Reading the interface between a minibinder and RsfS

The starting design is a helical minibinder of 78 residues that sits against RsfS, a bacterial ribosomal silencing factor, using its first, third and fourth helices.

The target sequence is: MLRDLSIAALDEHKAIDIQSIDVRQQTDITDYLIIASGNSDRQLRALADAVIDKVRGEGVRPLGKEGASGSDWMLVDLGDVVVHLMRPETRDFYQIERLWGELPKVRSQGNEG

The starting binder is: MEEEVIRKLRKFFRAKGVDPDREDVKDFIRRVTEALLESEAENSMDMGFEVYEKLGVPPQLLLYLMHMARLVLRKRRQ

Predicted structure:
């Protein structure tokens, strides 16, 4: 329910590359991670607020929202769902969704030679 | 609180197929736990970034560090 509500809010507000990762087999801190992007700090804030408003309409009280004004990364904590909102370049730099799908590896850039 | 943080980190590595009893993994878990508990950050993102920078960990772990920071911050308020 929280997962689907969050995705719907993000989609309605035109978030980019919405991905949901079931992390229940990897950690017990939360059940799902949702990762999405926006093209500006203003859009990231709007996306975070949209998720919060959507779940509040269903009687769920968010646990927190983090990220400063002008931030390239916002976090919305719903308890069983945590939403991460990043600009595309930030998301690509940190490769966030790769950890939850595979163990992080140290990769030498010279290995391709 | 220390024991709970260590237990969750061990579970995370085990789930990723990494033996949490390996010497380098035990050392990493201890150092992450100490950095989290010593941090004076007031929110999970700041604490996560602090630990990430202090230990020089792969950036892929940053999200997990933020989740561990959420736990630490909630326990401090109990």
């Amino acid at each position: 329910m929280l997962r689907d509500l969050s995705i719907a809010a993000l989609d309605e507000h035109k978030a980019i590359d919405i991905q949901s990762i079931d992390v229940r087999q990897q950690t017990d801190i939360t059940d799902y991670l949702i990762i999405a992007s926006g093209n500006s700090d203003r859009q990231l804030r709007a996306l975070a607020d949209a998720v919060i408003d959507k779940v509040r309409g269903e009687g769920v009280r968010p646990l927190g929202k983090e990220g400063a004004s002008g931030s390239d990364w916002m976090l919305v904590d719903l308890g069983d769902v945590v939403v991460h909102l990043m600009r595309p370049e930030t998301r690509d730099f940190y490769q966030i969704e790769r950890l939850w799908g595979e163990l992080p590896k140290v990769r030498s850039q010279g290995n391709e030679g | 609180m220390e024991e709970e943080v260590i237990r969750k980190l061990r579970k995370f590595f085990r789930a990723k197929g990494v033996d949490p009893d390996r010497e380098d993994v035990k050392d990493f878990i201890r150092r992450v736990t100490e950095a989290l508990l010593e941090s004076e950050a007031e929110n999970s993102m700041d604490m996560g970034f602090e630990v990430y920078e202090k230990l020089g960990v792969p950036p892929q772990l940053l999200l997990y560090l933020m989740h561990m920071a959420r736990l630490v911050l909630r326990k401090r308020r109990q």

Binder helix 4 runs through the middle of the site, placing L62, L63, Y64 and M66 against a hydrophobic surface that includes target W73, Y94, I96 and W100. Its R70 and R74 form salt bridges with target D77. On one flank, helix 1 meets target Q26 and D28; on the other, helix 3 hydrogen-bonds to target E66. Every structure and every change in binding described here comes from computation, not measurement. Each mutant is compared with the current lead, initially the starting design.

The first mutant, Q60→I, is about as likely to bind as the lead, by the model. In helix 4, the glutamine hydrogen-bonds to target Q95. Isoleucine cannot, and rests against target R98, L99 and E102, while binder R74 loses its salt bridge. New packing may offset the polar losses. The lead is unchanged.

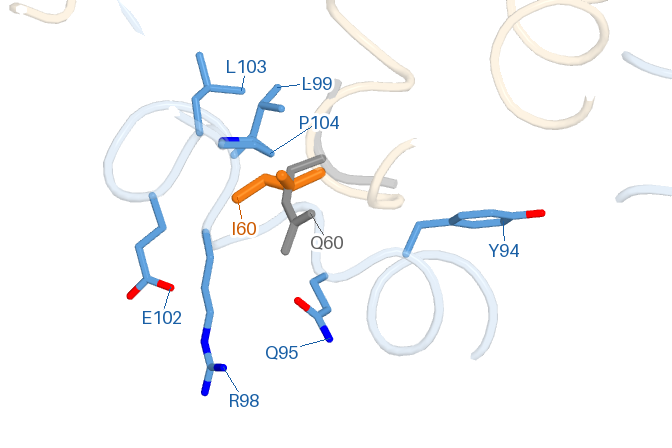
Q60→I near target Q95, R98, L99 and E102, with the old side chain gray, the new one orange and target residues blue. Here and below, any dashes link polar atoms that lie close in one sampled model; the text follows the consensus of the predictions, so the two can differ.

Combining M45→Y, L61→I and L62→W makes predicted binding far less likely. In the lead, M45 and L62 both lie against target W73, while L61 only grazes the target. The mutant cannot be placed reliably, so crowding by the larger rings is only an inference. None of these mutations is kept.

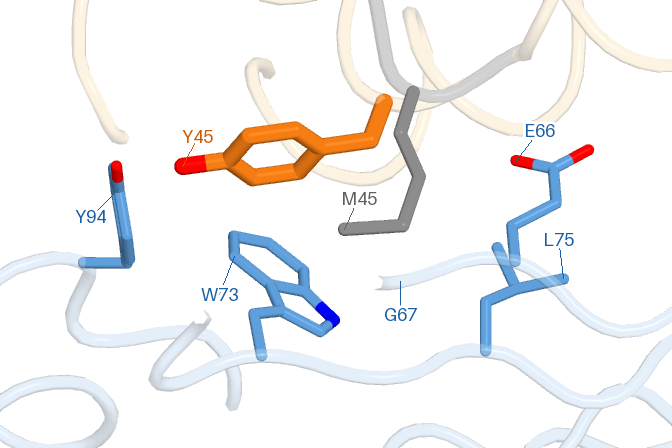
M45→Y beside target E66, W73 and L75.

With L62→W and R70→Y, the model finds binding less likely. No dependable pose emerges. Tyrosine cannot reproduce the salt bridge from R70 to target D77, and tryptophan may be too bulky beside target W73 and Y94. Either could be responsible, and the lead stands.

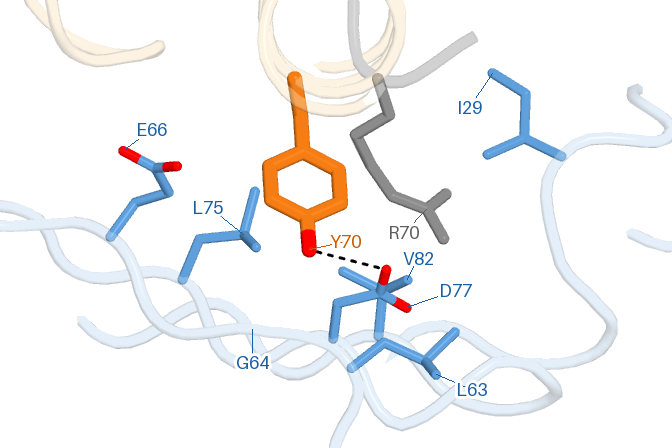
R70→Y near target L75, D77 and V82.

P59→N leaves the modelled chance of binding about level. Like the proline, this helix 4 asparagine lies against target Y94, and it adds a hydrogen bond to the backbone of target F93. Such a bond may gain little because it replaces bonds to water. Proline stays.

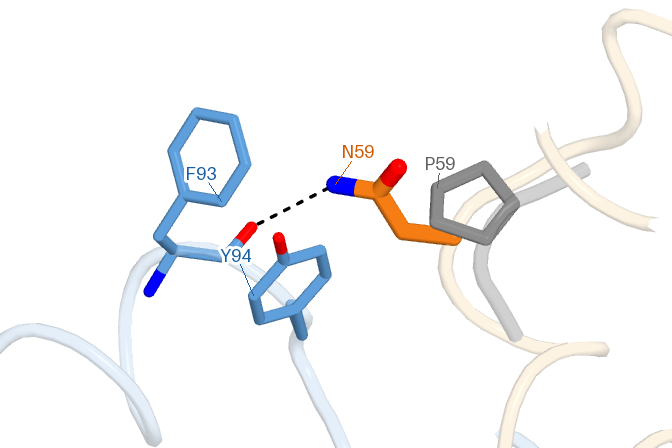
P59→N next to target F93 and Y94.

The pair Y52→M and R74→A is predicted to be neither more nor less likely to bind. It removes a glancing contact between helix 3 and target Y94, along with the R74 salt bridge to target D77. Binder P59 and H67 gain packing on target F93 and W100 respectively, while Q60 leaves target L99. Neither original side chain seems essential in this setting, but the lead keeps both.

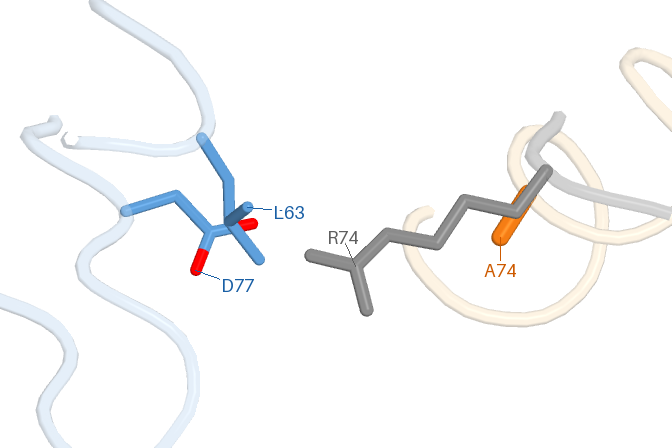
R74→A near target L63 and D77.

N43→S makes no real difference to the computed likelihood of binding. The loop asparagine leans on target E66, which the shorter serine scarcely reaches, and the binder's R74 salt bridge also drops out. These contacts appear to matter little here, and the mutation is not carried forward.

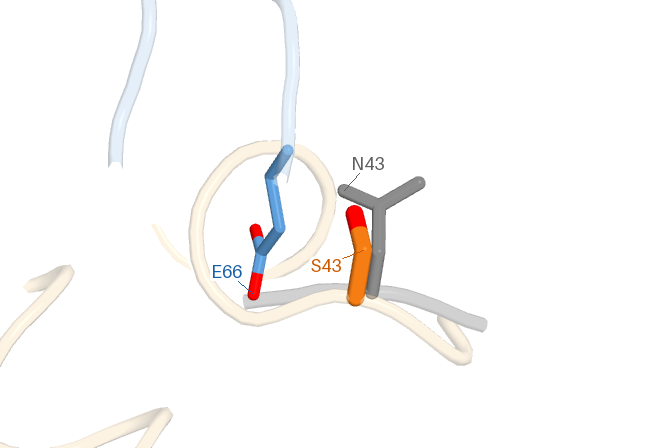
N43→S beside target E66.

A mutant carrying N43→T, L62→A and M66→I is more likely to bind, by the model. T43 still meets target E66 and I66 still meets target W73, while A62 keeps target Y94 but lets go of W73. Elsewhere, binder P59 gains target F93, Q60 loses its hydrogen bond to target Q95, and H67 leaves target I29. A small residue at 62 and a compact one at 66 may seat helix 4 better, although the mutations cannot be credited separately. All three enter the current lead.

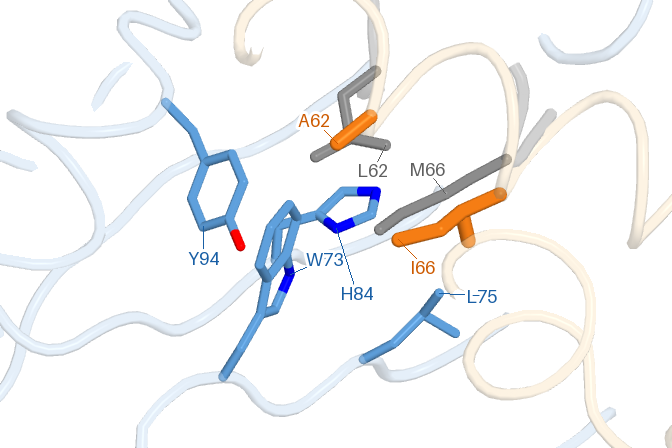
M66→I and L62→A among target W73, L75, H84 and Y94.

On this new lead, T43→S, Y52→L and Y64→L together make binding much less likely in the model. Beforehand, these residues rest on target E66, Y94 and W100 respectively. Afterward there is no trustworthy pose to inspect, so the contacts cannot show which change is costly. The set is dropped.

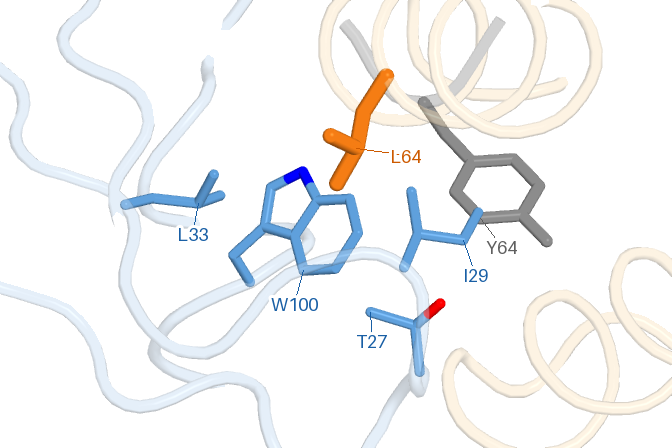
Y64→L near target I29 and W100, with the mutant overlaid on the lead's pose.

Predicted binding becomes far less likely with P59→I and I66→E. The lead's P59 lies against target F93 and Y94, and its I66 against target W73. The mutant finds no convincing placement. Burying a glutamate against a hydrophobic surface is a plausible cost, though replacing the proline may also contribute. The lead is retained.

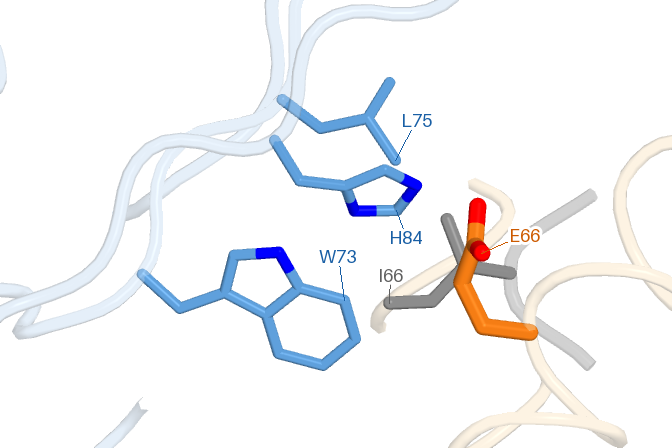
I66→E facing target W73, L75 and H84.

M45→Y with A62→G gives a design that the model considers much less likely to bind. Its position on the target is uncertain. In the lead, flexible M45 fits against target E66, W73 and L75, where a rigid ring may fit poorly, consistent with the earlier mutant containing Y45. Glycine also removes the methyl group touching target Y94 and tends to destabilize helices. Neither is adopted.

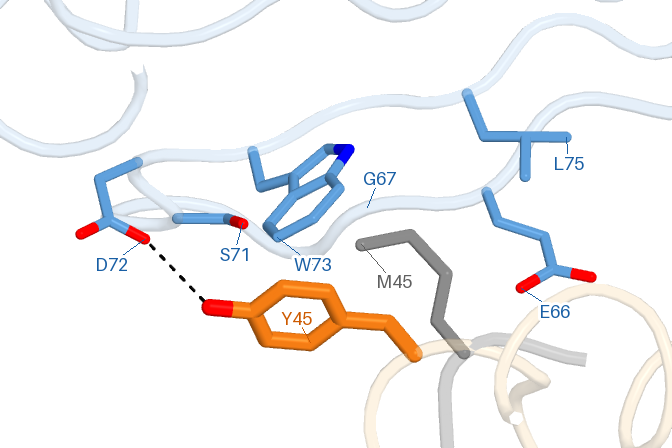
M45→Y near target E66, G67, W73 and L75.

D24→A and L71→F raise the predicted likelihood of binding. Position 24, in helix 2, has no lasting target contact before or after. L71 has none either, but phenylalanine reaches target I29. Nearby, binder H67 exchanges its contacts with target V82 and H84 for packing on T27 and I29 and a hydrogen bond to T27. Better coverage of this target loop is a reasonable explanation, though A24 could help by favoring the helix. Both mutations join the lead.

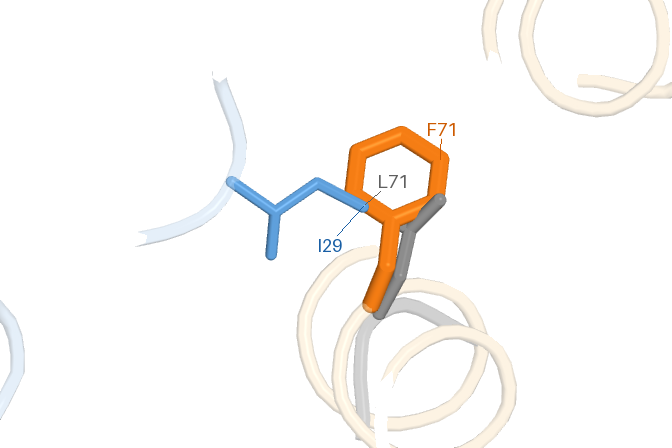
L71→F beside target I29.

Made alone, Y64→L yields a design more likely to bind, according to the model. Leucine keeps the tyrosine's contact with target W100. Farther away, binder K16 gains a hydrogen bond to the backbone of target E102, and M45 extends onto target G67 and A68. The smaller side chain may let the whole binder settle more closely. This mutant becomes the current lead, and it suggests that the earlier loss involving Y64→L arose from its companion mutations or the different background.

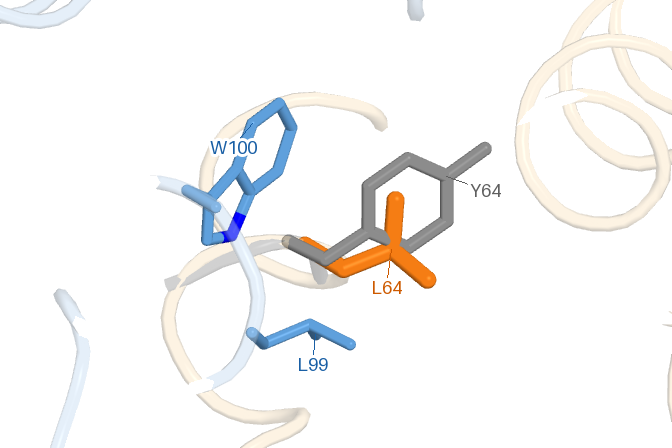
Y64→L against target L99 and W100.

With K11→F and D19→N, the computed chance of binding falls steeply. In the lead, K11 of helix 1 lies along target Q26 and T27, while D19 sits in a loop without a persistent target contact. No reliable complex is obtained. Phenylalanine may suit that polar edge poorly, especially near acidic target D28, but an effect of N19 on the binder's loop cannot be excluded. Both are discarded.

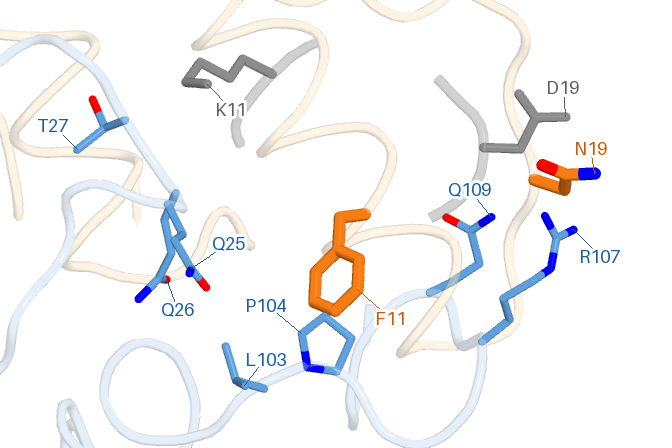
K11→F and D19→N overlaid on the lead's pose, with target Q26, T27, P104 and R107 among the residues shown.

The combination A15→L, V25→T and H67→W is far less likely to bind, by the model. Position 15 still touches target Q26, and position 25 stays out of the interface. W67 lies against target Q26, T27 and W100, but lacks the histidine's hydrogen bond to T27 and its packing on I29. Binder K11, K16 and M45 also lose contact with target T27, E102 and G67 respectively. Such scattered losses suggest that added bulk shifts the binder. The lead stays as it is.

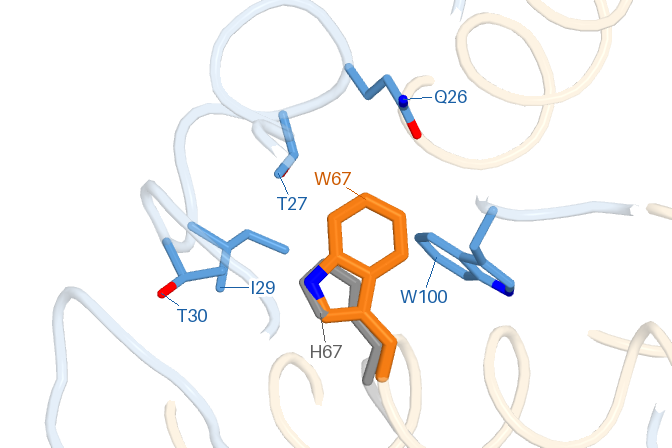
H67→W among target Q26, T27, I29 and W100.

T43→S and Y52→L make modelled binding much less likely. The lead's contacts at these positions are with target E66 and Y94, and the mutant has no well-defined pose. This pair also accompanied Y64→L earlier and could account for that loss. Since serine at 43 was tolerated in the starting design, suspicion leans toward L52. Methionine at 52 was tolerated too, however, when the tyrosine only brushed target Y94, so the cost may depend on side-chain shape or on how the binder now sits. The pair is rejected.

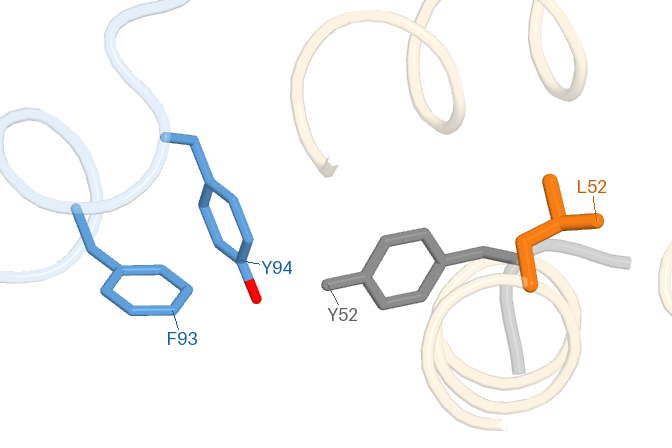
Y52→L beside target F93 and Y94.

For V18→T with R74→W, the model makes binding far less likely. In the lead, loop residue V18 has no stable target contact and R74 pairs with target D77; the mutant cannot be positioned with confidence. Alanine at 74 was tolerated earlier, so the missing salt bridge alone is a weak explanation. Tryptophan's bulk or a disturbed loop may matter, but the contacts do not settle it. Neither mutation is kept.

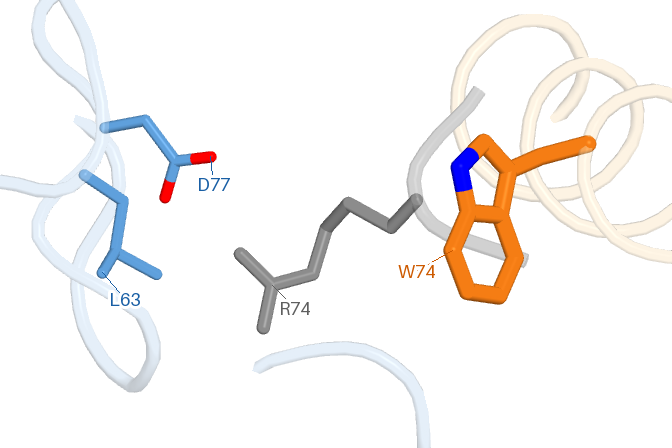
R74→W near target L63 and D77, with the mutant superimposed on the lead's pose.

The best design of the series carries D24→A, N43→T, L62→A, Y64→L, M66→I and L71→F, and is predicted to be far more likely to bind than the start.

Its sequence is: MEEEVIRKLRKFFRAKGVDPDREAVKDFIRRVTEALLESEAETSMDMGFEVYEKLGVPPQLALLLIHMARFVLRKRRQ

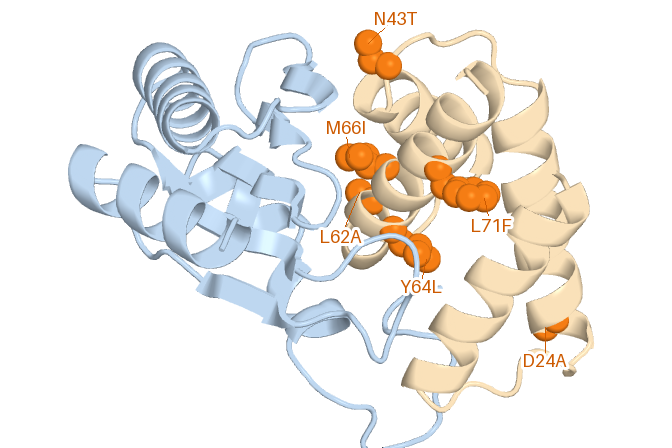
The final complex, with the target pale blue, the binder pale orange and side chains that differ from the start as orange spheres.

Against RsfS, the predictions favor a hydrophobic helix face with modestly sized side chains at its center: binder A62, L63, L64 and I66 over target W73, Y94, I96 and W100. Flexible M45 and aromatic F49 and Y52 complete the binder's cover of that surface. At the target loop around T27 and I29, the favored design offers a hydrogen-bonding H67 and an aromatic F71. Polar contacts line the rim, with binder K8 at target D28, K16 at target Q26, S44 at target E66 and R70 at target D77, although none of these is tested alone.

The predictions disfavor combinations that put large rings at binder positions 11, 45, 62, 67, 70 or 74, a charge at 66, glycine at 62, or serine at 43 with leucine at 52. Each warning comes from mutations made together, so it is provisional for any one position. Overall, the model prefers compact nonpolar residues where helix 4 meets the target's own rings, with polar partners preserved around them.